# Substitutions in a minibinder against a DUF4375 domain-containing protein

The target was a DUF4375 domain-containing protein from Cystobacterineae.

Target sequence: MAPEHLPIHIRNALKENRDVLPRALAGQLSFRGMLAFCGNFRIAGIATLFLTGLPEGFHRHLHCSGRAFLYYLQQAPEDALRTSQALPFFDALGAGDFDGAAGIARRSRRTWAQDVEYEEDFLFVEFLMQHFFLDASPAQGEALLERYEKALQGAEDIRLELCRALLRSHEESFNESLERFLAERRDRMEELSEGRTVADELLATEWSFSVEGLALVRLAERKSIPTEVEYLHVPSIARQRPPGPLPEDAWTRPLED

Starting binder sequence: MKILREILKEFLDFIIEILDKMMDYLDDHAGDDDNGEENEKLYKFLEKLEFAIKKFLKKNFGQ

The two are predicted to dock like this:
């Protein structure tokens, strides 16, 4: 990690969002544009954590990501939505903003967008939303995971085992599956860089930090599943409880230098 | 033949890059003209085309 570049990545991400903010507020961003806006908050959040060693700015930026996305969802046409594109949902969870995550779950698309996303990617996120925020019964959860297994057509996907462990509140299966999820993510990130250029801001941030991993840990803790102190790319400092609810409109404040 | 297979993979990767840039252009220029409905239809077409190519690459090249 090159810490002298972290302030630059923070500044660039927040400046880009400041430039786009009037369009975001006016409802003029596409789904793709809003995901990029939220992704800049994630980049700034992880970079702030690495720069300062303190979780407060990290959680604040992730909170902004989730709340900006929730604002978008209140006005977006359903046919633009792709539930598998869930970066801001995981950011809300990572920030400990479960009210924001619940709002995102309620307003997300309930149907697979067949020609633009994989069914297994949709079902992973839909299961988490249904099980944790939409009052799905155990039978409804099992039915989703049966559909997920069929969509895989025999392919392996550790996320299915994570979902099963979460549904069943099973400590050993959860921790084994999460460790494998994070290790496979690391391997995929390493393979990606070998095949092409990776953006500098990703190398400085998400390369060595998994917000999805953090979110899964917080969901397990919400079910009182015992978790480990440390996981690969999910440092314990990021897992501290936020100091209290942040304003729902924090993402709309001027993003200064 | 390995060479032809690698050329096809590189070509399809390049097409994906072009499609990403076209969608970025449409996003960056949304509302700049009166063709909003046609631009939205084009965007949706590009999105579907990109996904179809990505599926082909995953099935045939392990991506």
């Amino acid at each position: 990690m090159a810490p002298e570049h972290l302030p630059i990545h923070i500044r660039n991400a927040l400046k880009e969002n400041r430039d786009v903010l009037p369009r975001a507020l006016a409802g003029q961003l596409s789904f793709r544009g809003m995901l990029a806006f939220c992704g800049n908050f994630r980049i700034a959040g992880i970079a702030t954590l690495f720069l300062t060693g303190l979780p407060e700015g990290f959680h604040r930026h992730l909170h902004c990501s989730g709340r900006a996305f929730l604002y978008y969802l209140q006005q977006a046409p359903e046919d633009a939505l792709r539930t598998s594109q869930a970066l801001p949902f995981f950011d809300a969870l990572g920030a400990g903003d479960f009210d924001g995550a619940a709002g995102i779950a309620r307003r997300s698309r309930r149907t697979w967008a067949q020609d633009v996303e994989y069914e297994e990617d949709f079902l992973f996120v839909e299961f988490l939303m249904q099980h944790f925020f939409l009052d799905a019964s155990p039978a409804q959860g099992e039915a989703l995971l049966e559909r997920y297994e069929k969509a895989l057509q025999g392919a392996e996907d550790i996320r299915l085992e994570l979902c099963r462990a979460l549904l069943r509140s099973h400590e050993e299966s959860f921790n084994e599956s999460l460790e494998r999820f994070l290790a496979e993510r690391r391997d995929r990130m390493e393979e990606l860089s070998e095949g092409r250029t990776v953006a500098d801001e990703l190398l400085a941030t998400e390369w060595s930090f998994s917000v999805e991993g953090l979110a899964l840990v917080r969901l397990a803790e919400r079910k009182s599943i015992p978790t480990e102190v440390e996981y690969l790319h999910v440092p314990s400092i990021a897992r501290q409880r936020p100091p209290g609810p942040l304003p729902e409109d924090a993402w709309t404040r001027p993003l200064e230098d | 033949m390995k060479i032809l297979r690698e050329i096809l993979k590189e070509f399809l990767d390049f097409i994906i890059e072009i499609l990403d840039k076209m969608m970025d252009y449409l996003d960056d220029h949304a509302g700049d003209d009166d063709n909003g409905e046609e631009n939205e239809k084009l965007y949706k077409f590009l999105e579907k085309l990109e996904f179809a190519i990505k599926k082909f690459l995953k099935k045939n090249f392990g991506q």

All structures and effects described here were predicted by computation, and none was measured in an experiment.

## Contacts with target Y118, R32 and D115

The first design carried the binder substitution K54Q, which left predicted binding about the same. Lysine and glutamine at this helix 2 position both only grazed target Y118, so the charge seemed to matter little. The starting sequence was kept.

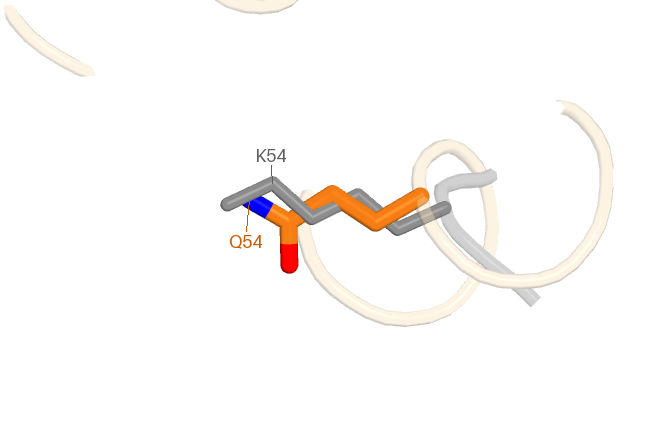
Close-up of K54Q, with no target residue near enough to be drawn; in the close-ups, old side chains are gray, new ones orange and target residues blue. In every panel, a dashed line is a polar contact in that particular model; only those that persist from model to model count as bonds in the text.

M23L in helix 1 and Y43S in helix 2 together made no appreciable difference to predicted binding. Leucine lay against target R32 as methionine had, whereas the small serine lost tyrosine's contact with that arginine. The pair was not kept.

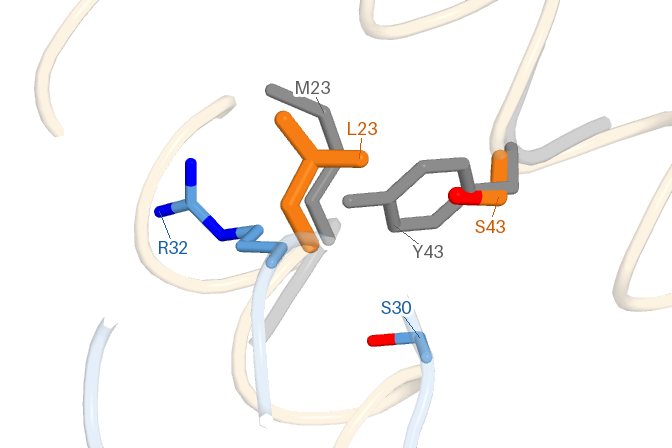
Close-up of M23L and Y43S with target S30 and R32.

With K48R in helix 2, predicted binding was essentially unchanged. Both basic side chains rested against target D115 without forming a salt bridge, and the lysine stayed.

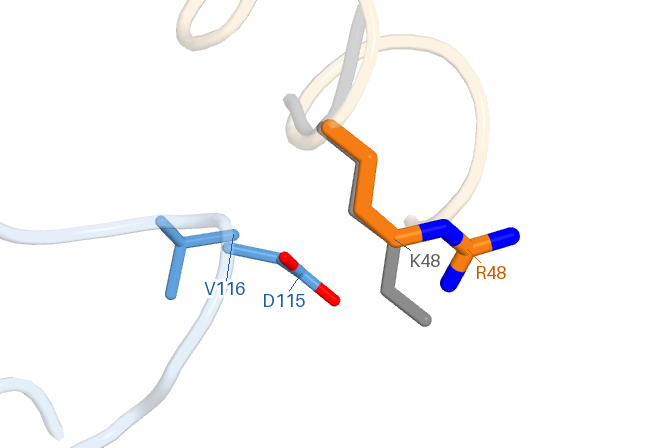
Close-up of K48R with target D115 and V116.

K58R, farther along helix 2, was predicted to improve binding. Like lysine, arginine lay against target Y118 and formed a salt bridge with target E120. Its flat guanidinium group may suit an aromatic ring and a carboxylate better, although the contacts themselves did not explain the gain. This became the best design so far.

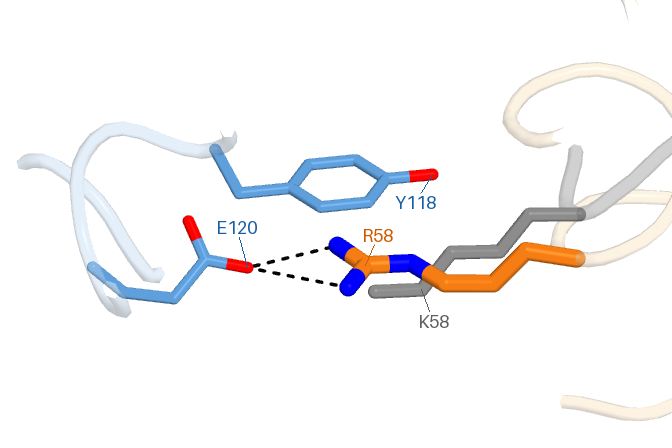
Close-up of K58R with target Y118 and E120.

## Charge pairs and the target's D115–Y118 loop

A design combining E10K, D20E, K48Q and F51R was expected to be a much weaker binder than the best design so far, and it could not be placed reliably on the target. Previously, binder D20 had formed a salt bridge with target R32, K48 had touched target D115, and F51 had covered target D115, V116, E117 and Y118. Binder E10 had made no lasting contact. Losing the broad phenyl surface was a plausible cause, but the four effects could not be separated.

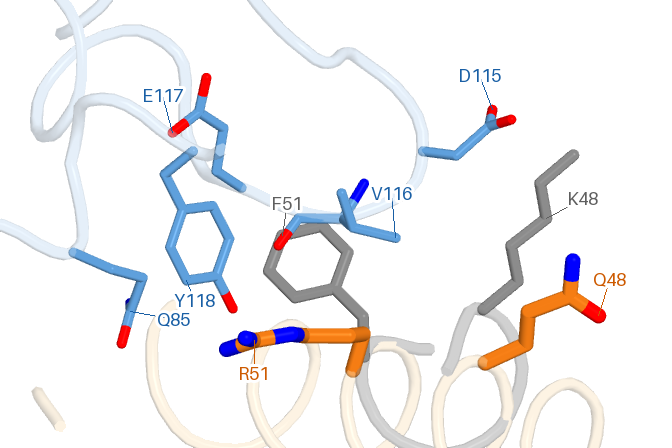
Close-up of F51R and K48Q with target Q85 and D115–Y118.

Predicted binding held roughly level with Y43F and K44P, which were not adopted. Phenylalanine preserved the contact with target R32, while proline gave up the salt bridge to target D79. That bridge therefore appeared dispensable, though proline is generally a poor fit within a helix.

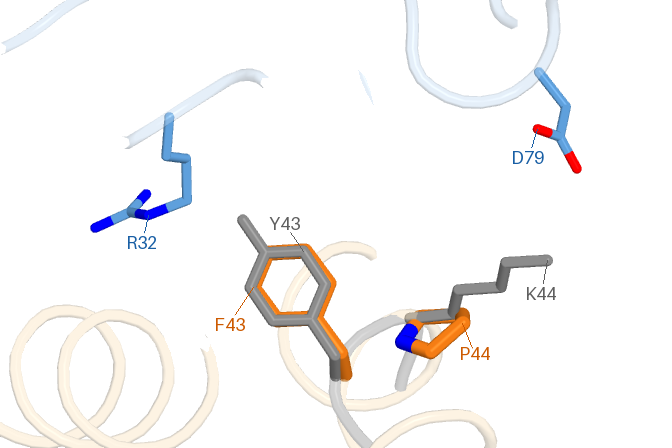
Close-up of Y43F and K44P with target R32 and D79.

The pair M23Q and E47K was predicted to impair binding severely. Glutamine still lay against target R32, but binder Y43 lost its contact there. Lysine at position 47 abolished the salt bridge with target R82 and only brushed target V116, against which glutamate had rested. Reversing the charge near an arginine was the likelier cause, although it was not tested alone.

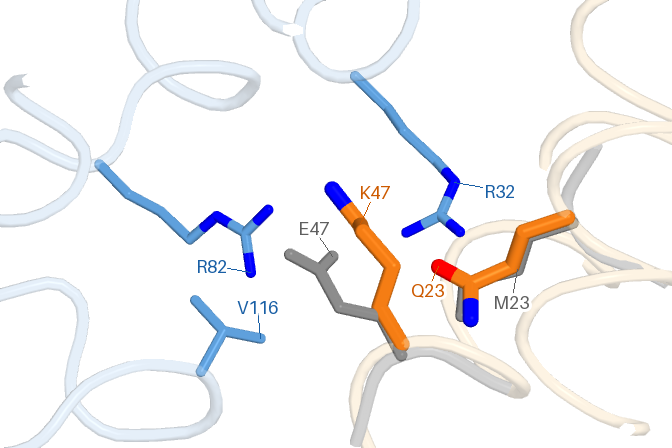
Close-up of E47K and M23Q with target R32, R82 and V116.

Predicted binding was stronger with D13L, E17D, K21Y and K48I. None of the three original helix 1 residues had made a persistent contact. Now D17 formed a salt bridge with target R196 and L13 lightly touched it, while Y21 remained uninvolved. Isoleucine took over lysine's contact with target D115. The new charge pair may have helped, but no single substitution could be credited. All four were carried forward in the best design so far.

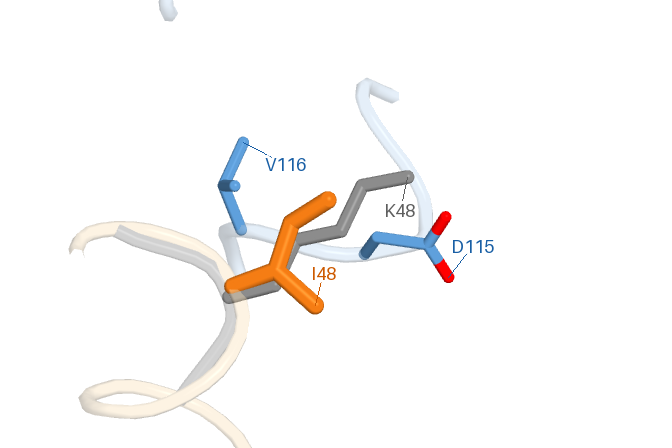
Close-up of K48I with target D115 and V116.

D24E, K44P, E47F and K54D gave a design expected to be a far weaker binder. Three salt bridges disappeared: binder position 24 with target R32, 44 with target D79, and 47 with target R82. F47 leaned against target R32 instead, and D54 gained a hydrogen bond and closer contact with target Y118. Since K44P had been tolerated earlier, the two lost bridges to arginines were the more likely explanation.

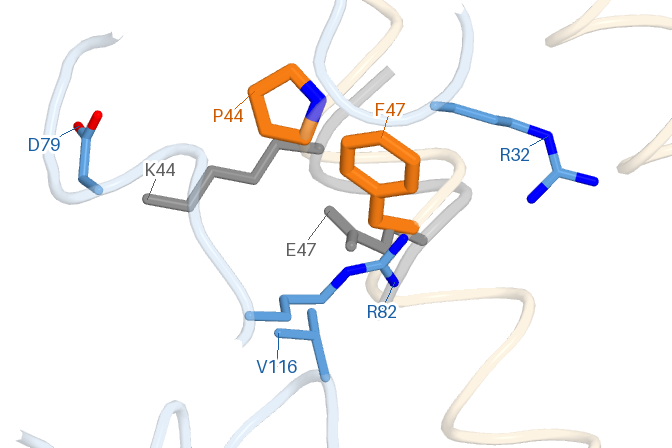
Close-up of E47F and K44P with target R32, D79, R82 and V116.

## Helix 1 and the middle of helix 2

On its own, M23L had little effect on predicted binding and was set aside. Leucine again replaced methionine against target R32, while binder E47 lost its contact with target V116.

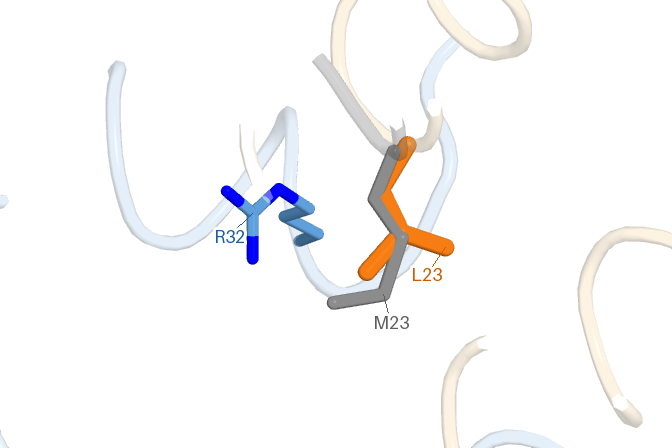
Close-up of M23L with target R32.

K2E likewise left predicted binding about where it was and was not retained. Neither residue at the start of helix 1 engaged the target, consistent with the indifference to charge reversal.

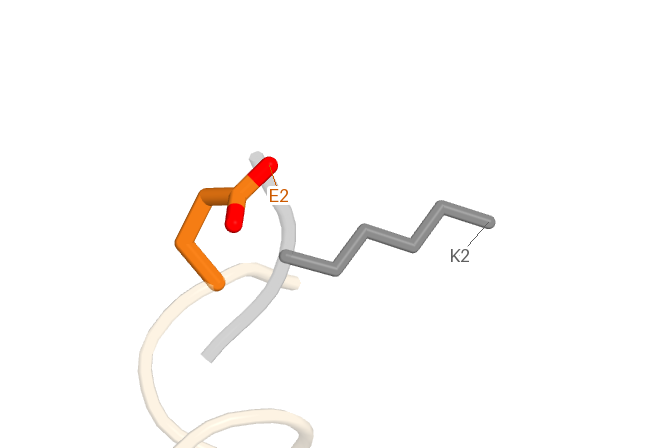
Close-up of K2E, with no target residue near enough to be drawn.

For D17T, K44L, E47Q and F51H together, predicted binding was weaker. Threonine lost the salt bridge to target R196, and leucine lost the one to target D79, only skimming target R82. Glutamine reduced the bridge with target R82 to a hydrogen bond. Histidine still covered target D115–Y118, and binder D27 gained a salt bridge with target R32. The retained ring and hydrogen bond may have limited the loss.

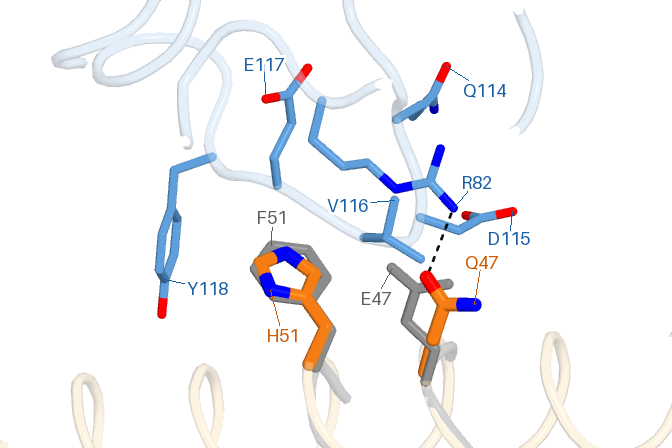
Close-up of F51H and E47Q with target R82 and Q114–Y118.

D20Q with F51K was predicted to impair binding greatly, and no reliable bound arrangement emerged. The substitutions removed the charge that paired with target R32 and the ring that covered target D115–Y118. Both designs with a basic residue at position 51 thus fared badly despite the acidic loop, but both also altered binder D20, leaving the cause unresolved.

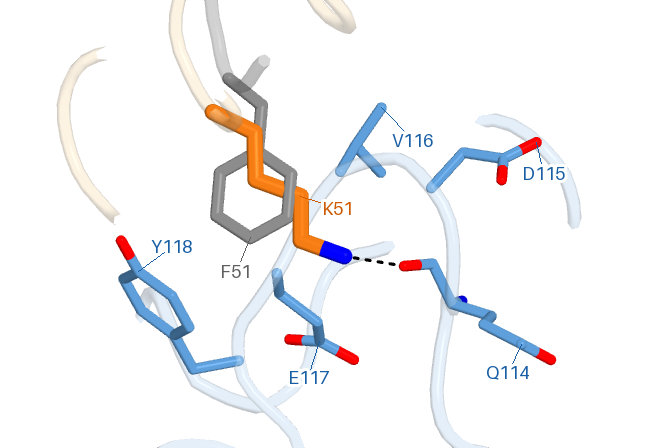
Close-up of F51K with target Q114–Y118.

The design with L19I and M23L was expected to be a stronger binder. Neither leucine nor isoleucine at helix 1 position 19 steadily contacted the target, and L23 lay against target R32 as methionine had. Elsewhere, binder D20 gained a backbone hydrogen bond with target R32, D27 a salt bridge with it, and Y43 a hydrogen bond to target S30, while E47 lost contact with target V116. Because M23L alone had been neutral, L19I probably contributed, alone or with L23, perhaps by adjusting how the helices sat together. Both entered the best design so far.

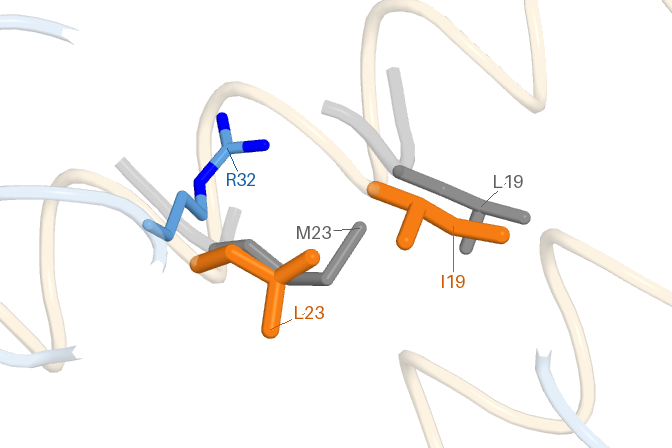
Close-up of M23L and L19I with target R32.

## Binder positions 51 to 58

The single substitution F51V made predicted binding much weaker. Valine reached only target V116, whereas phenylalanine had spanned target D115–Y118, and binder Y43 lost its hydrogen bond to target S30. New contacts did not compensate: binder K9 formed a salt bridge with target E191, E47 touched target V116, and K54 made a backbone hydrogen bond with target Y118. This suggested that the loop needed a broad side chain, not merely a hydrophobic one.

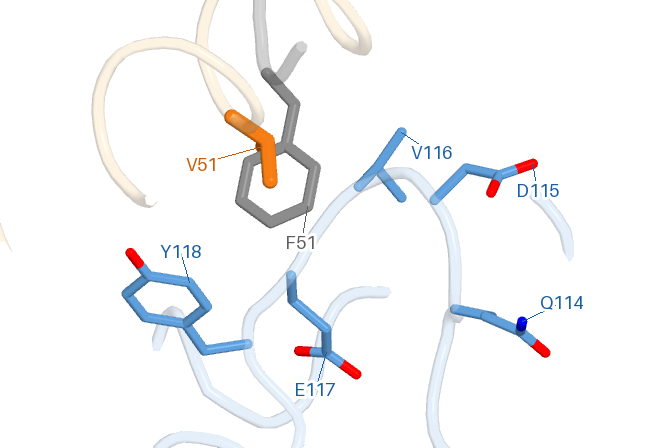
Close-up of F51V with target Q114–Y118.

Combining L13F, Y43F, K55Q and R58H was predicted to impair binding sharply. F13 made fuller contact with target R196, and Q55 stayed against target Y118. F43 touched target R32 but lacked the hydroxyl that had bonded to target S30, and binder D20 lost its backbone hydrogen bond. Histidine only grazed target Y118, giving up arginine's hydrogen bond to it and the salt bridge with target E120. The shorter, largely uncharged residue at position 58 was a likely contributor, though it was not isolated.

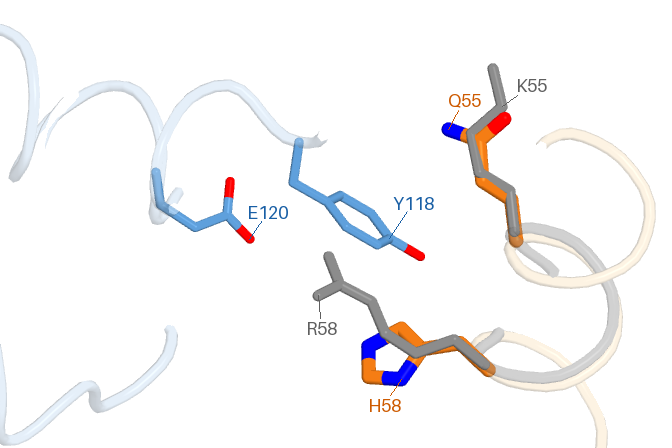
Close-up of R58H and K55Q with target Y118 and E120.

With F51Y and K55A, the design was expected to be a weaker binder. Tyrosine kept the loop contacts and added a hydrogen bond to the backbone of target E117. Alanine still touched target Y118 and gained a backbone hydrogen bond with it. Binder R58 formed a salt bridge with target D121 but came close to the like-charged target R159. Binder Y43 and I48 lost their contacts with target S30 and D115, respectively. These shifts may have outweighed the added bonds, and neither substitution could be singled out.

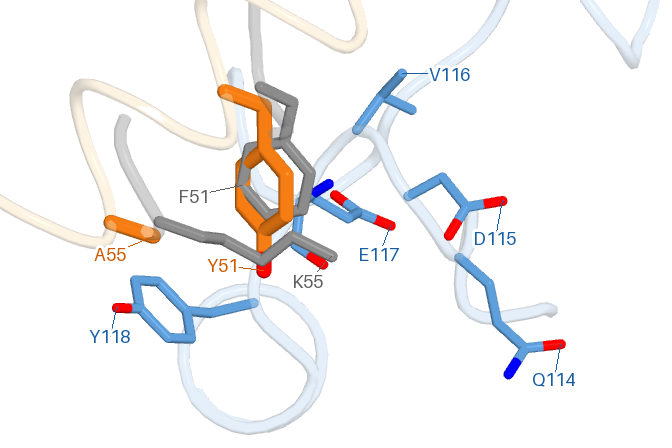
Close-up of F51Y and K55A with target Q114–Y118.

## The interface as a whole

The best design overall carried D13L, E17D, L19I, K21Y, M23L, K48I and K58R. Its interface was modelled with confidence, and its predicted binding was much stronger than that of the starting design.

Final binder sequence: MKILREILKEFLLFIIDIIDYMLDYLDDHAGDDDNGEENEKLYKFLEILEFAIKKFLRKNFGQ

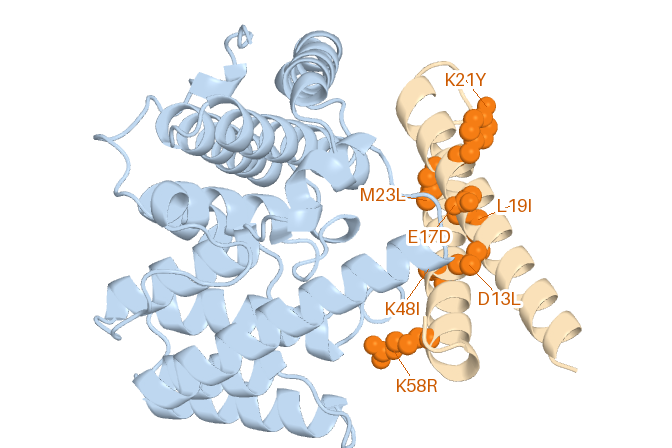
The whole final complex, with the target in pale blue, the binder in pale orange and side chains that differ from the start as orange spheres.

The predictions favored acidic binder residues facing the target's arginines. D20, D24 and D27 surrounded target R32, with L23 alongside, and E47 paired with target R82. Binder D27 also hydrogen-bonded to target S30 and the backbone of target R23, while the Y43 hydroxyl reached target S30. The bridge from binder D17 to target R196 accompanied one gain but was not among the final contacts.

At the target's D115–Y118 loop, the predictions favored a broad aromatic ring at binder position 51, with phenylalanine the best supported, flanked by I48 and K55. Position 58 suited a long basic side chain, preferably arginine, reaching target Y118 and E120. Binder positions 2, 44 and 54 appeared more permissive. The clearest thing to avoid was a small residue at position 51. Designs with several substitutions also argued against a basic residue there, histidine at 58, and altering the acids at 20, 24 or 47.